# Design review: a nanobody against a bacterial mRNA interferase

The target is a bacterial mRNA interferase.

Target sequence: MNKPNRNPGQSPSPKRGEIYWVNLDPTVGSEIRKTRPCVVVSLTVINERRRTIVVVPLSSAGTPRPPLVIAIPSAGPGRTARIDQIRSVDKARLAKPHGMLDHADLNTVEHALRTVLGL

Starting nanobody, numbered sequentially along the chain: QVQLVESGGGMVQPGGSLRLSCAASGFTLRSDATHWVRRAPGKGPEWVSTIGGFGGSTYYADSVKGRFTISRDNAKNTLYLQMNSLKPEDTALYYCAKYVFSDDGDSQAQAYWGQGTQVTVSS

Predicted structure:
């Protein structure tokens, strides 16, 4: 198991659009679980001021099904974002970084979030 | 098949520099994140640095920030770690790694690694 709350390389607060491995456990039922890459969707300025951040977990494979399952190829081959699994996590859950979405993929995630949340 | 081969380690005095290399095959460094991880004697693995696949964003552990620089040459599909101002506590076996991502998310330490390259910092 990763040590998400003990990663010394995470001194700066995560930025919107960055991808980190996040320990999502414990969970209940159909909540997406375990340690996996997640994209940070909360604003960087908010992330700098709070212990929690908002993330969308990624899936390593899957057929895109907008607006709930969104292709994000800049996160790696076959990668999708699980929009309906958006959640708040404490920064202690973050483990190693994984990279950053390109601008187009982040926009796609933003649009899907507005749709799913009725905004 | 994914293969990672580290090189460039050696013996160096405190304050010295080394450049590590990692030749990657079976995937392209631009397509996924790759990492440097080190294992000091008697200790578990310690994450050192990451370079993201897209855009090549770079990240460092606090213990090496300002002293180490991760980079890559996409044409040669080779990852590098420039290590400056080396300290005795940097003594370790250094690995480059590509982590396996599965939908199970169960897989800490599931990674492709090379055999590592030894860095020894001593007077």
């Amino acid at each position: 198991m990763n040590k998400p709350n003990r990663n010394p390389g995470q001194s700066p607060s995560p930025k919107r659009g960055e991808i980190y491995w996040v320990n999502l456990d414990p969970t209940v039922g159909s909540e997406i679980r375990k340690t996996r890459p997640c994209v940070v969707v909360s604003l960087t300025v908010i992330n700098e001021r709070r212990r929690t951040i908002v993330v969308v977990p990624l899936s390593s494979a899957g057929t895109p099904r907008p607006p709930l399952v969104i292709a994000i190829p800049s996160a790696g081959p076959g990668r999708t974002a699980r929009i309906d699994q958006i959640r708040s996590v404490d920064k202690a859950r973050l483990a190693k970084p994984h990279g950053m979405l390109d601008h187009a993929d982040l926009n796609t995630v933003e649009h899907a979030l507005r749709t799913v949340l009725g905004l | 098949q994914v293969q990672l081969v580290e090189s460039g380690g050696g013996m160096v005095q405190p304050g010295g520099s080394l450049r590590l290399s990692c030749a990657a095959s079976g995937f392209t460094l631009r397509s996924d994140a790759t990492h440097w991880v080190r294992r000091a004697p008697g200790k578990g693995p310690e994450w050192v640095s990451t370079i993201g696949g897209f855009g090549g964003s770079t990240y460092y552990a606090d213990s090496v920030k300002g002293r180490f620089t991760i980079s890559r040459d996409n044409a040669k599909n080779t990852l590098y770690l420039q290590m400056n101002s080396l300290k005795p506590e940097d003594t370790a076996l250094y690995y480059c790694a590509k982590y396996v991502f599965s939908d199970d998310g169960d897989s800490q330490a599931q990674a492709y690694w090379g055999q590592g390259t030894q860095v020894t910092v001593s007077s």

All structures and binding changes here are computed predictions, not laboratory measurements.

## CDR1 and CDR2 near target R79 and G99

The first mutant combines D32N and S57K, and its predicted interaction with the target suffers badly. In the starting design, binder D32 in CDR1 forms a salt bridge with target R79 and a hydrogen bond to target H98, while binder S57 in CDR2 only grazes target G99 and M100. Asparagine removes a negative charge, and lysine adds a long, positive side chain. The mutant cannot be placed reliably on the target, and either edit could be responsible. The starting sequence remains the working design.

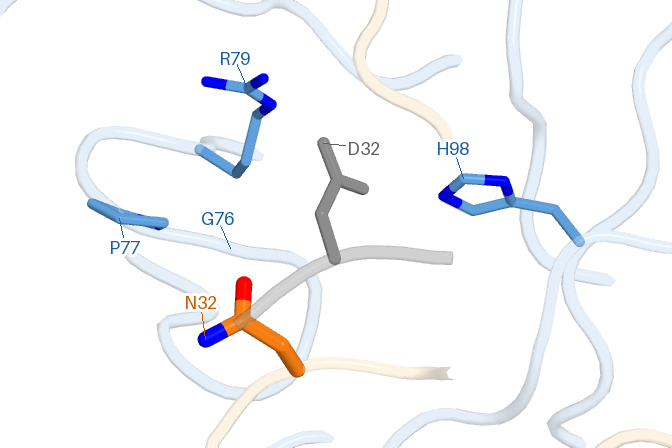
D32N is shown with the old side chain in gray, the new one in orange, and target G76, P77, R79 and H98 in blue. Throughout, dashed lines are the polar contacts of just the one model drawn; only those that persist from model to model count as bonds in the text.

## Aromatic side chains in CDR3 and CDR2

In this binder, F101R with D106K sharply reduces predicted binding. Binder F101 in CDR3 rests against target W21, R36, P37, L58, S59, S60 and R79, while binder D106 brushes target K34. No dependable complex emerges for the mutant. Losing the ring may empty a partly hydrophobic site, and both new positive charges may be repelled by this basic surface.

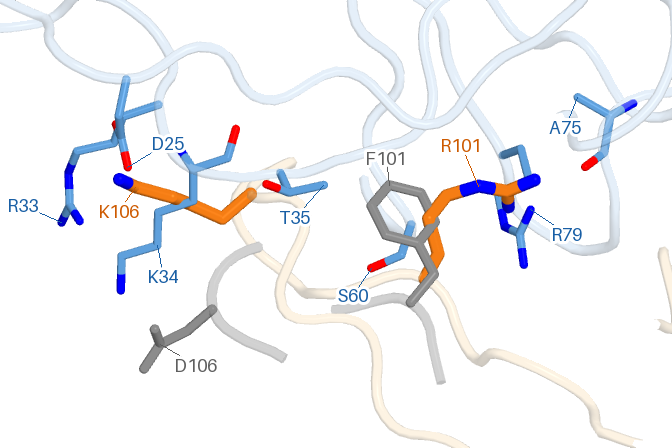
F101R and D106K are laid onto the earlier pose, near target R33, K34, S60 and R79.

When Y59N and Q108D are introduced into the working design, modelled binding declines steeply. Binder Y59 in CDR2 lies against target E18, P97 and G99, hydrogen bonding to E18 and the G99 backbone. Binder Q108 in CDR3 has no consistent partner. The mutant's placement is uncertain, but asparagine is probably too small to cover the surface that tyrosine does. A cost from the new charge at 108 cannot be excluded.

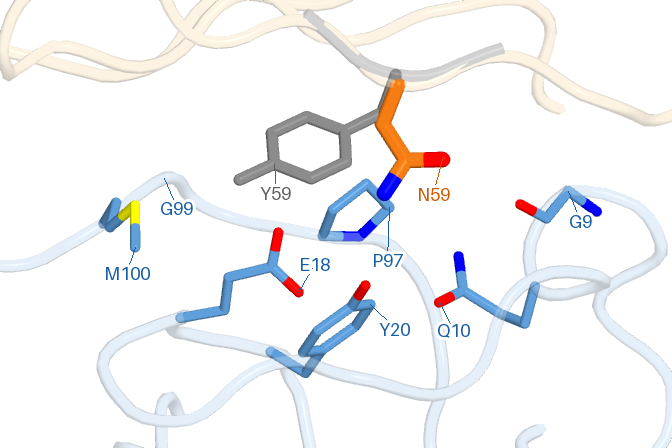
Y59N is overlaid on the earlier pose beside target E18, Y20, P97 and G99.

## CDR1 around target H98

The predicted interaction between the target and the H35Y mutant benefits greatly. Histidine at this CDR1 position contacts only target K96. Tyrosine keeps that packing and adds hydrogen bonds to target W21 and H98, plausibly because its hydroxyl reaches farther. Binder T50 also gains a hydrogen bond to the target P97 backbone and contact with H98, and binder D32 meets target P77. Binder Y59 gives up its packing against target E18, and binder D103 loses side-chain hydrogen bonding to target S60. H35Y enters the working design.

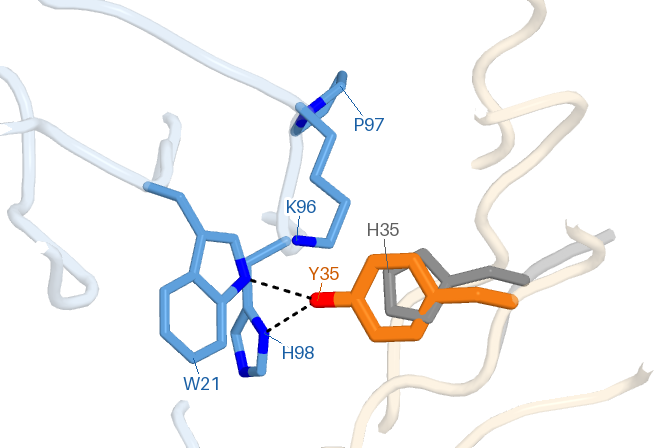
H35Y is shown among target W21, K96, P97 and H98.

In this binder, D32Y greatly reduces expected binding. The binder's aspartate sits against target P77 and pairs with target R79, whereas the tyrosine mutant has no well-defined bound position. A bulky ring may not fit beside this target loop, and the lost charge may add to the cost. D32 stays.

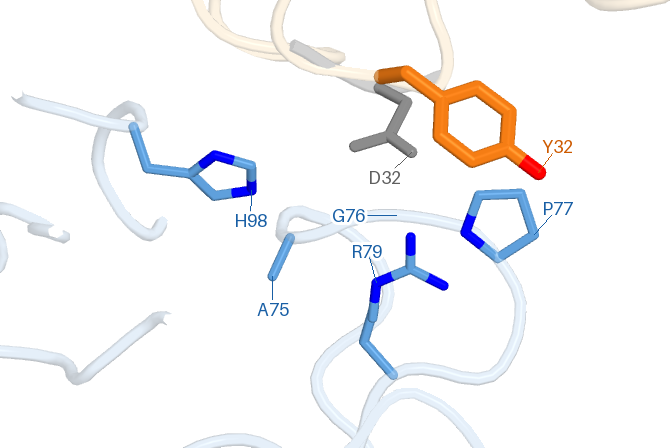
D32Y is shown beside target G76, P77, R79 and H98.

## CDR3 near target K34, with positions in CDR2 and CDR1

When S57A and S107T are introduced, predicted binding holds steady. Alanine loses the faint contact that binder S57 makes with target G99 and M100, and threonine at binder 107 skims target K34 just as serine does. Binder F54 picks up contact with target L101. Both edited sites appear peripheral enough to accept these small changes, and neither edit is kept.

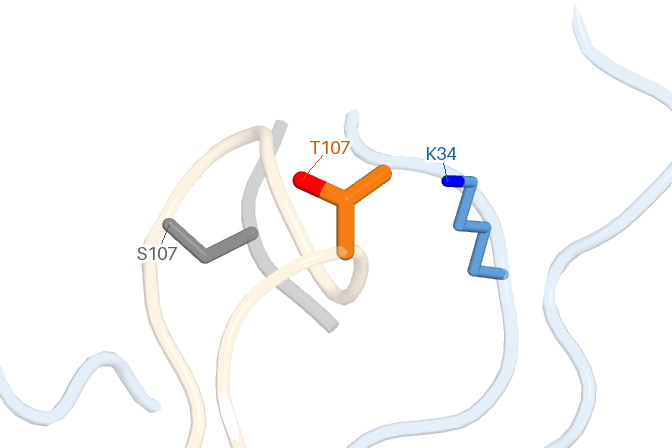
S107T is shown near target K34, with the old binder laid onto the new pose.

The modelled interaction with the mutant carrying A33V and S107T suffers severely. Binder A33 in CDR1 sits directly against target H98, and the mutant yields no trustworthy complex. Because S107T is tolerated alongside S57A, valine is the likelier cause: its branched side chain may crowd a space suited to a methyl group. The working design is unchanged.

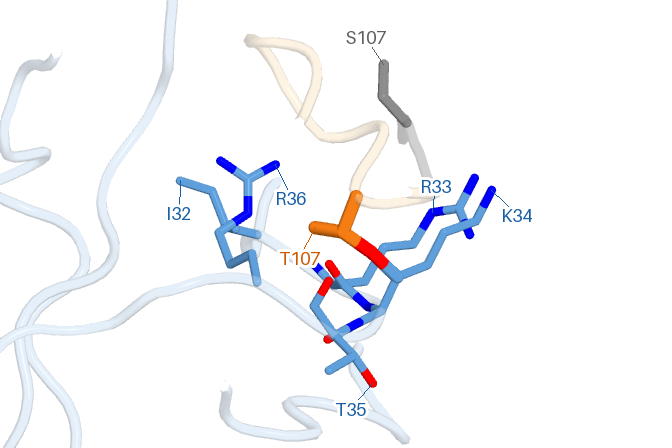
S107T is shown alongside target I32, R33, K34, T35 and R36.

## Rings facing target W21 and S74

In this binder, Y35H with F54W strongly reduces predicted binding. Returning binder 35 to histidine preserves contact with target K96 but removes the hydrogen bonds to target W21 and H98. In CDR2, tryptophan keeps the contacts of binder F54 with target P73 and S74, and adds packing and a hydrogen bond to target D102. Given the effect of H35Y alone, the reversal probably explains much of the loss. Whatever W54 contributes does not compensate, and both edits are dropped.

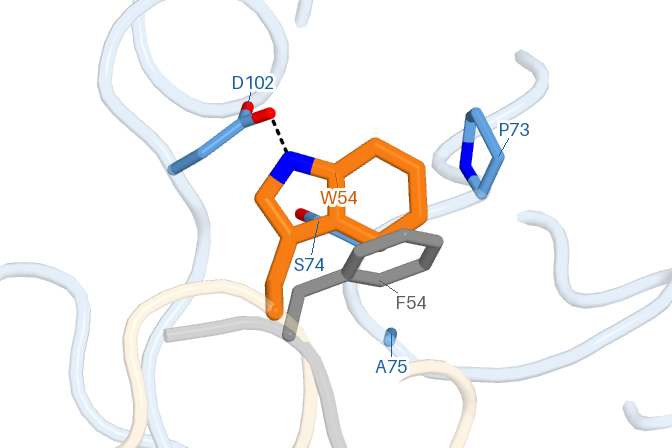
F54W is shown beside target P73, S74, A75 and D102.

When Y35L and F101I are introduced into the working design, computed binding falls a long way. Leucine cannot supply the hydrogen bonds that binder Y35 makes to target W21 and H98. Isoleucine is hydrophobic but lacks the flat face that binder F101 presents to target W21, P37, L58 and their neighbors. Hydrophobicity alone seems insufficient at one or both positions, although the mutant's geometry is too uncertain to show which. Both rings stay.

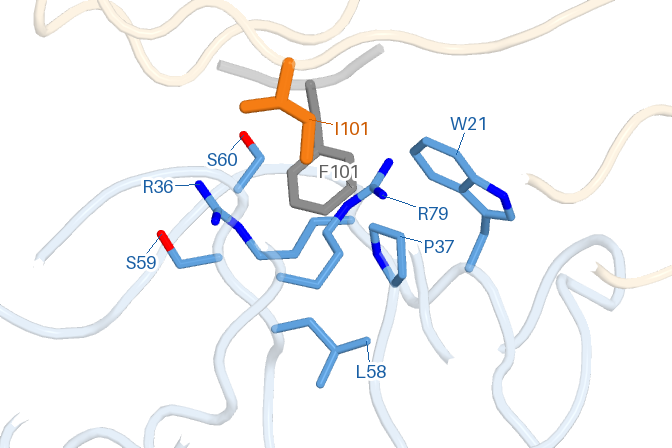
F101I is laid onto the earlier pose among target W21, R36, P37, L58 and R79.

The predicted interaction between the target and the F101N, G105Q mutant suffers heavily. Binder N101 keeps a backbone hydrogen bond to target S60 but loses all of the ring's packing, and the nanobody shifts on the target. Binder 105 remains marginal, grazing target K34 and R36 instead of R33 and R36. Loss of the ring is the more plausible cause and fits the other mutants at 101, though each includes a second edit. Neither change is kept.

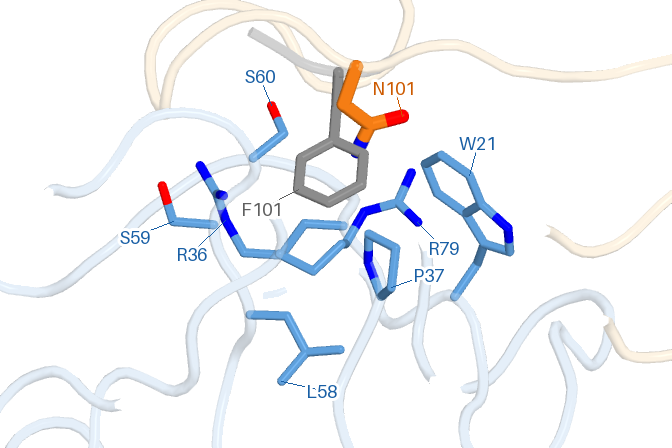
F101N is shown with target W21, P37, L58, S60 and R79.

## Loop positions near target M100, W21 and K34

In this binder, G55S with A109P boosts predicted binding. Binder G55 in CDR2 has no regular contact, whereas serine reaches target M100. In CDR3, proline rests against target W21 as alanine does, and its ring may also restrain the loop. Binder Y59 regains packing with target E18, the binder S102 backbone bonds to target K34, and binder D103 bonds to the target S60 backbone, while binder D32 leaves target P77. The gain cannot be divided between the edits, and both join the working design.

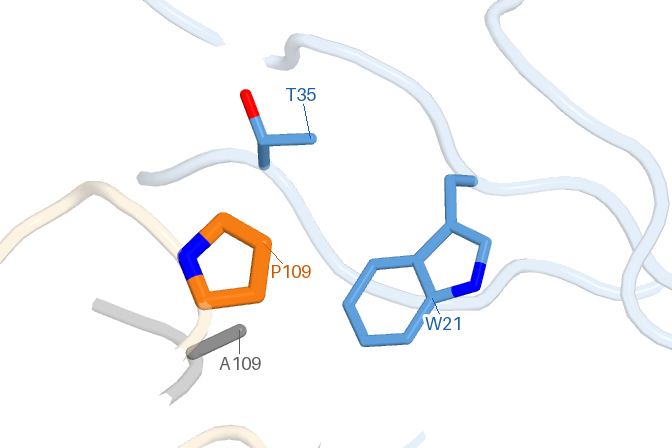
A109P is shown next to target W21 and T35.

When S102N and D106P are introduced, modelled binding improves. Both original CDR3 residues hydrogen bond to target K34 through their backbones, while the replacements touch it only lightly, with N102 also near target S60. Binder F101 gains target K34 and T35 in exchange for L58, and binder D103 settles against target S60. The salt bridge from binder D32 to target R79 disappears, as does the hydrogen bond from binder Y59 to target E18. The pair may favor a loop shape that seats neighboring residues better. Both edits are carried forward.

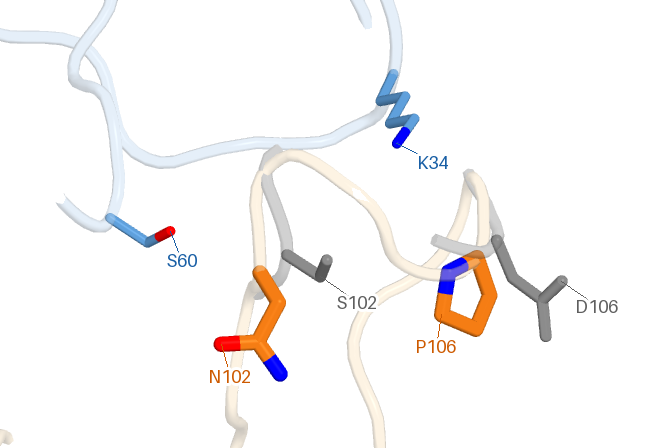
S102N and D106P are shown near target K34 and S60.

## CDR2 against target S74 and P97

The predicted interaction between the target and the F54H mutant is essentially unaffected. Histidine preserves the contact of binder F54 with target S74 and adds one with target D102, while binder D62 in the framework loses its hydrogen bond to target S11. This site seems to accept a smaller, more polar ring without rewarding it. The working design keeps F54.

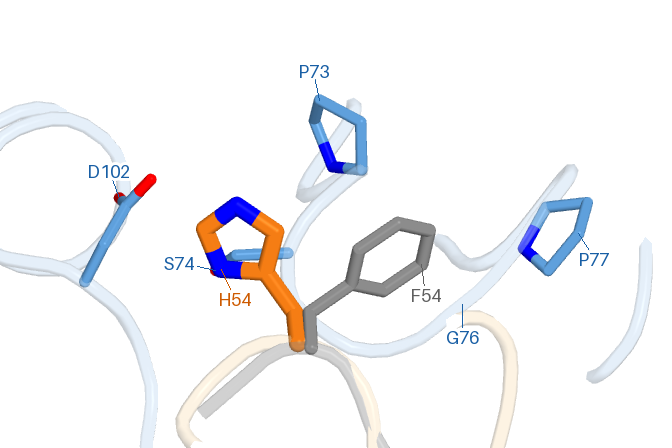
F54H is shown beside target P73, S74, P77 and D102.

In this binder, Y59Q reduces expected binding. Binder Y59 covers target E18, P97 and G99 and bonds to the G99 backbone. Glutamine forms a hydrogen bond to target E18 but retains packing only with P97. Binder Y35 gains contact with target P97, while binder S55 loses target M100 and binder D62 loses target S11. A flexible amide apparently cannot replace the broad ring along this target strand, so Y59 stays.

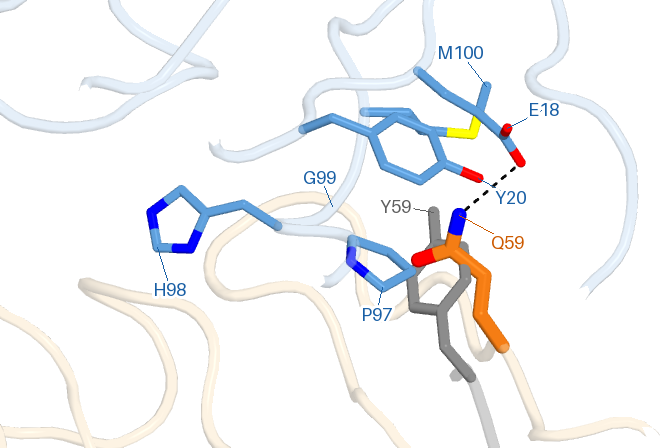
Y59Q is shown with target E18, P97, G99 and M100.

## The CDR3 edge at target K34 and S60, with CDR2 position 59

When N102Q is introduced into the working design, computed binding stays about level. Like asparagine, glutamine at binder 102 makes only glancing contact with target K34 and S60. The extra methylene seems to matter little at the edge of the interface, and N102 is retained.

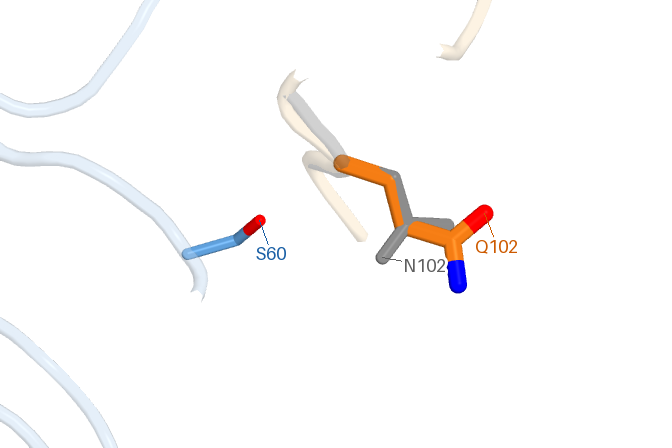
N102Q is shown near target S60.

The predicted interaction with the mutant carrying Y59V and P106V suffers greatly. Valine has neither the reach nor the hydroxyl with which binder Y59 engages target E18, P97 and G99. At binder 106, beside target K34, it removes proline's backbone restraint. No reliable bound arrangement is found, so either change or both may contribute. Neither is kept.

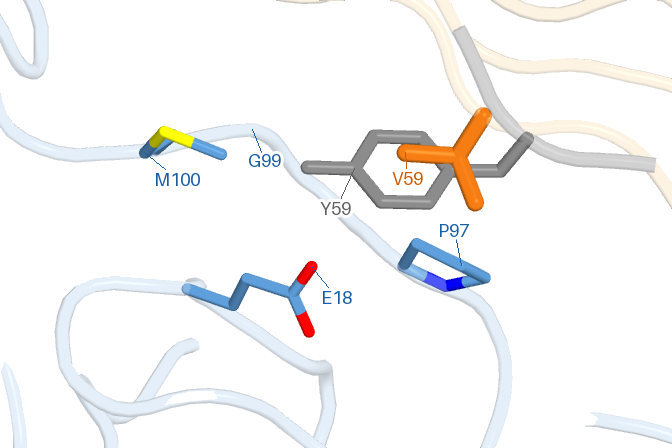
Y59V is shown among target E18, P97, G99 and M100.

In this binder, P106S reduces predicted binding. Where proline only brushes target K34, serine makes a backbone hydrogen bond to it. Binder D32 recovers its salt bridge with target R79, binder Y59 its hydrogen bond to target E18, and binder F54 its contact with target P73. However, binder F101 loses packing against target K34 and T35, and binder D103 loses its backbone bond to K34. This partly reverses the changes seen with S102N and D106P, suggesting that proline helps by shaping CDR3. P106 stays.

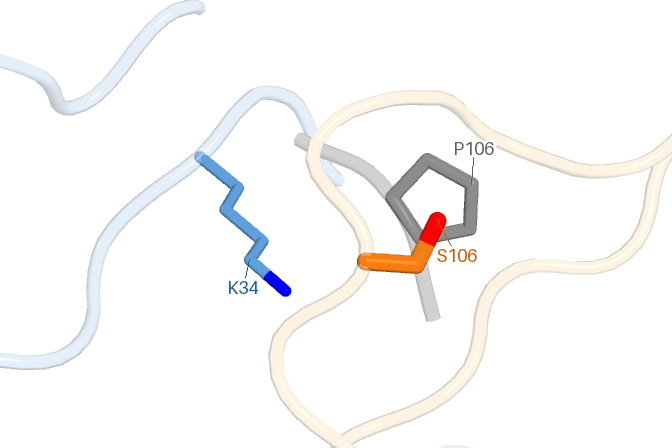
P106S is shown next to target K34.

## The whole interface

The best design carries H35Y, G55S, S102N, D106P and A109P. Its predicted binding is far better than that of the start, and its interface is modelled with confidence.

Final sequence: QVQLVESGGGMVQPGGSLRLSCAASGFTLRSDATYWVRRAPGKGPEWVSTIGGFSGSTYYADSVKGRFTISRDNAKNTLYLQMNSLKPEDTALYYCAKYVFNDDGPSQPQAYWGQGTQVTVSS

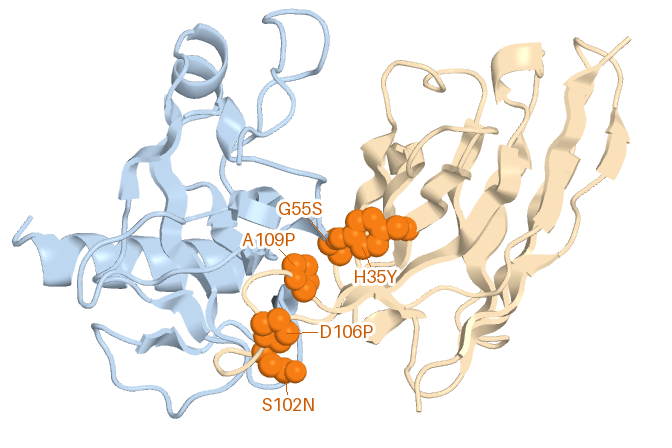
The final complex shows the target in pale blue and the binder in pale orange, with side chains that differ from the start as orange spheres.

The predictions favor a binder that covers target W21 and the K96 to M100 stretch with aromatic side chains. Tyrosine at binder 35, which bonds to target W21 and H98, and tyrosine at 59, which lies across target E18, P97 and G99, are both supported by single edits. Binder W47, T50 and Y99 complete this patch but are untested. Small side chains appear to suit its margins: aspartate at 32, probably alanine at 33, and possibly serine at 55.

Along target K34 to P37 and S59 to A61, the predictions favor a CDR3 with phenylalanine at 101 and proline at 106. Binder D103, also untested, pairs with target R36, and binder P109 rests on target W21 and T35. Binder positions 54, 57, 102 and 107 tolerate the modest changes F54H, S57A, N102Q and S107T.

The predictions argue against bulk at binder 32 or 33, and against replacing the rings at 35, 59 or 101. Added positive charge near the target's basic residues is also suspect, though that evidence comes from paired edits. An extra hydrogen bond or salt bridge is not enough reason to keep an edit, since predicted binding can still fall when aromatic packing is lost in exchange.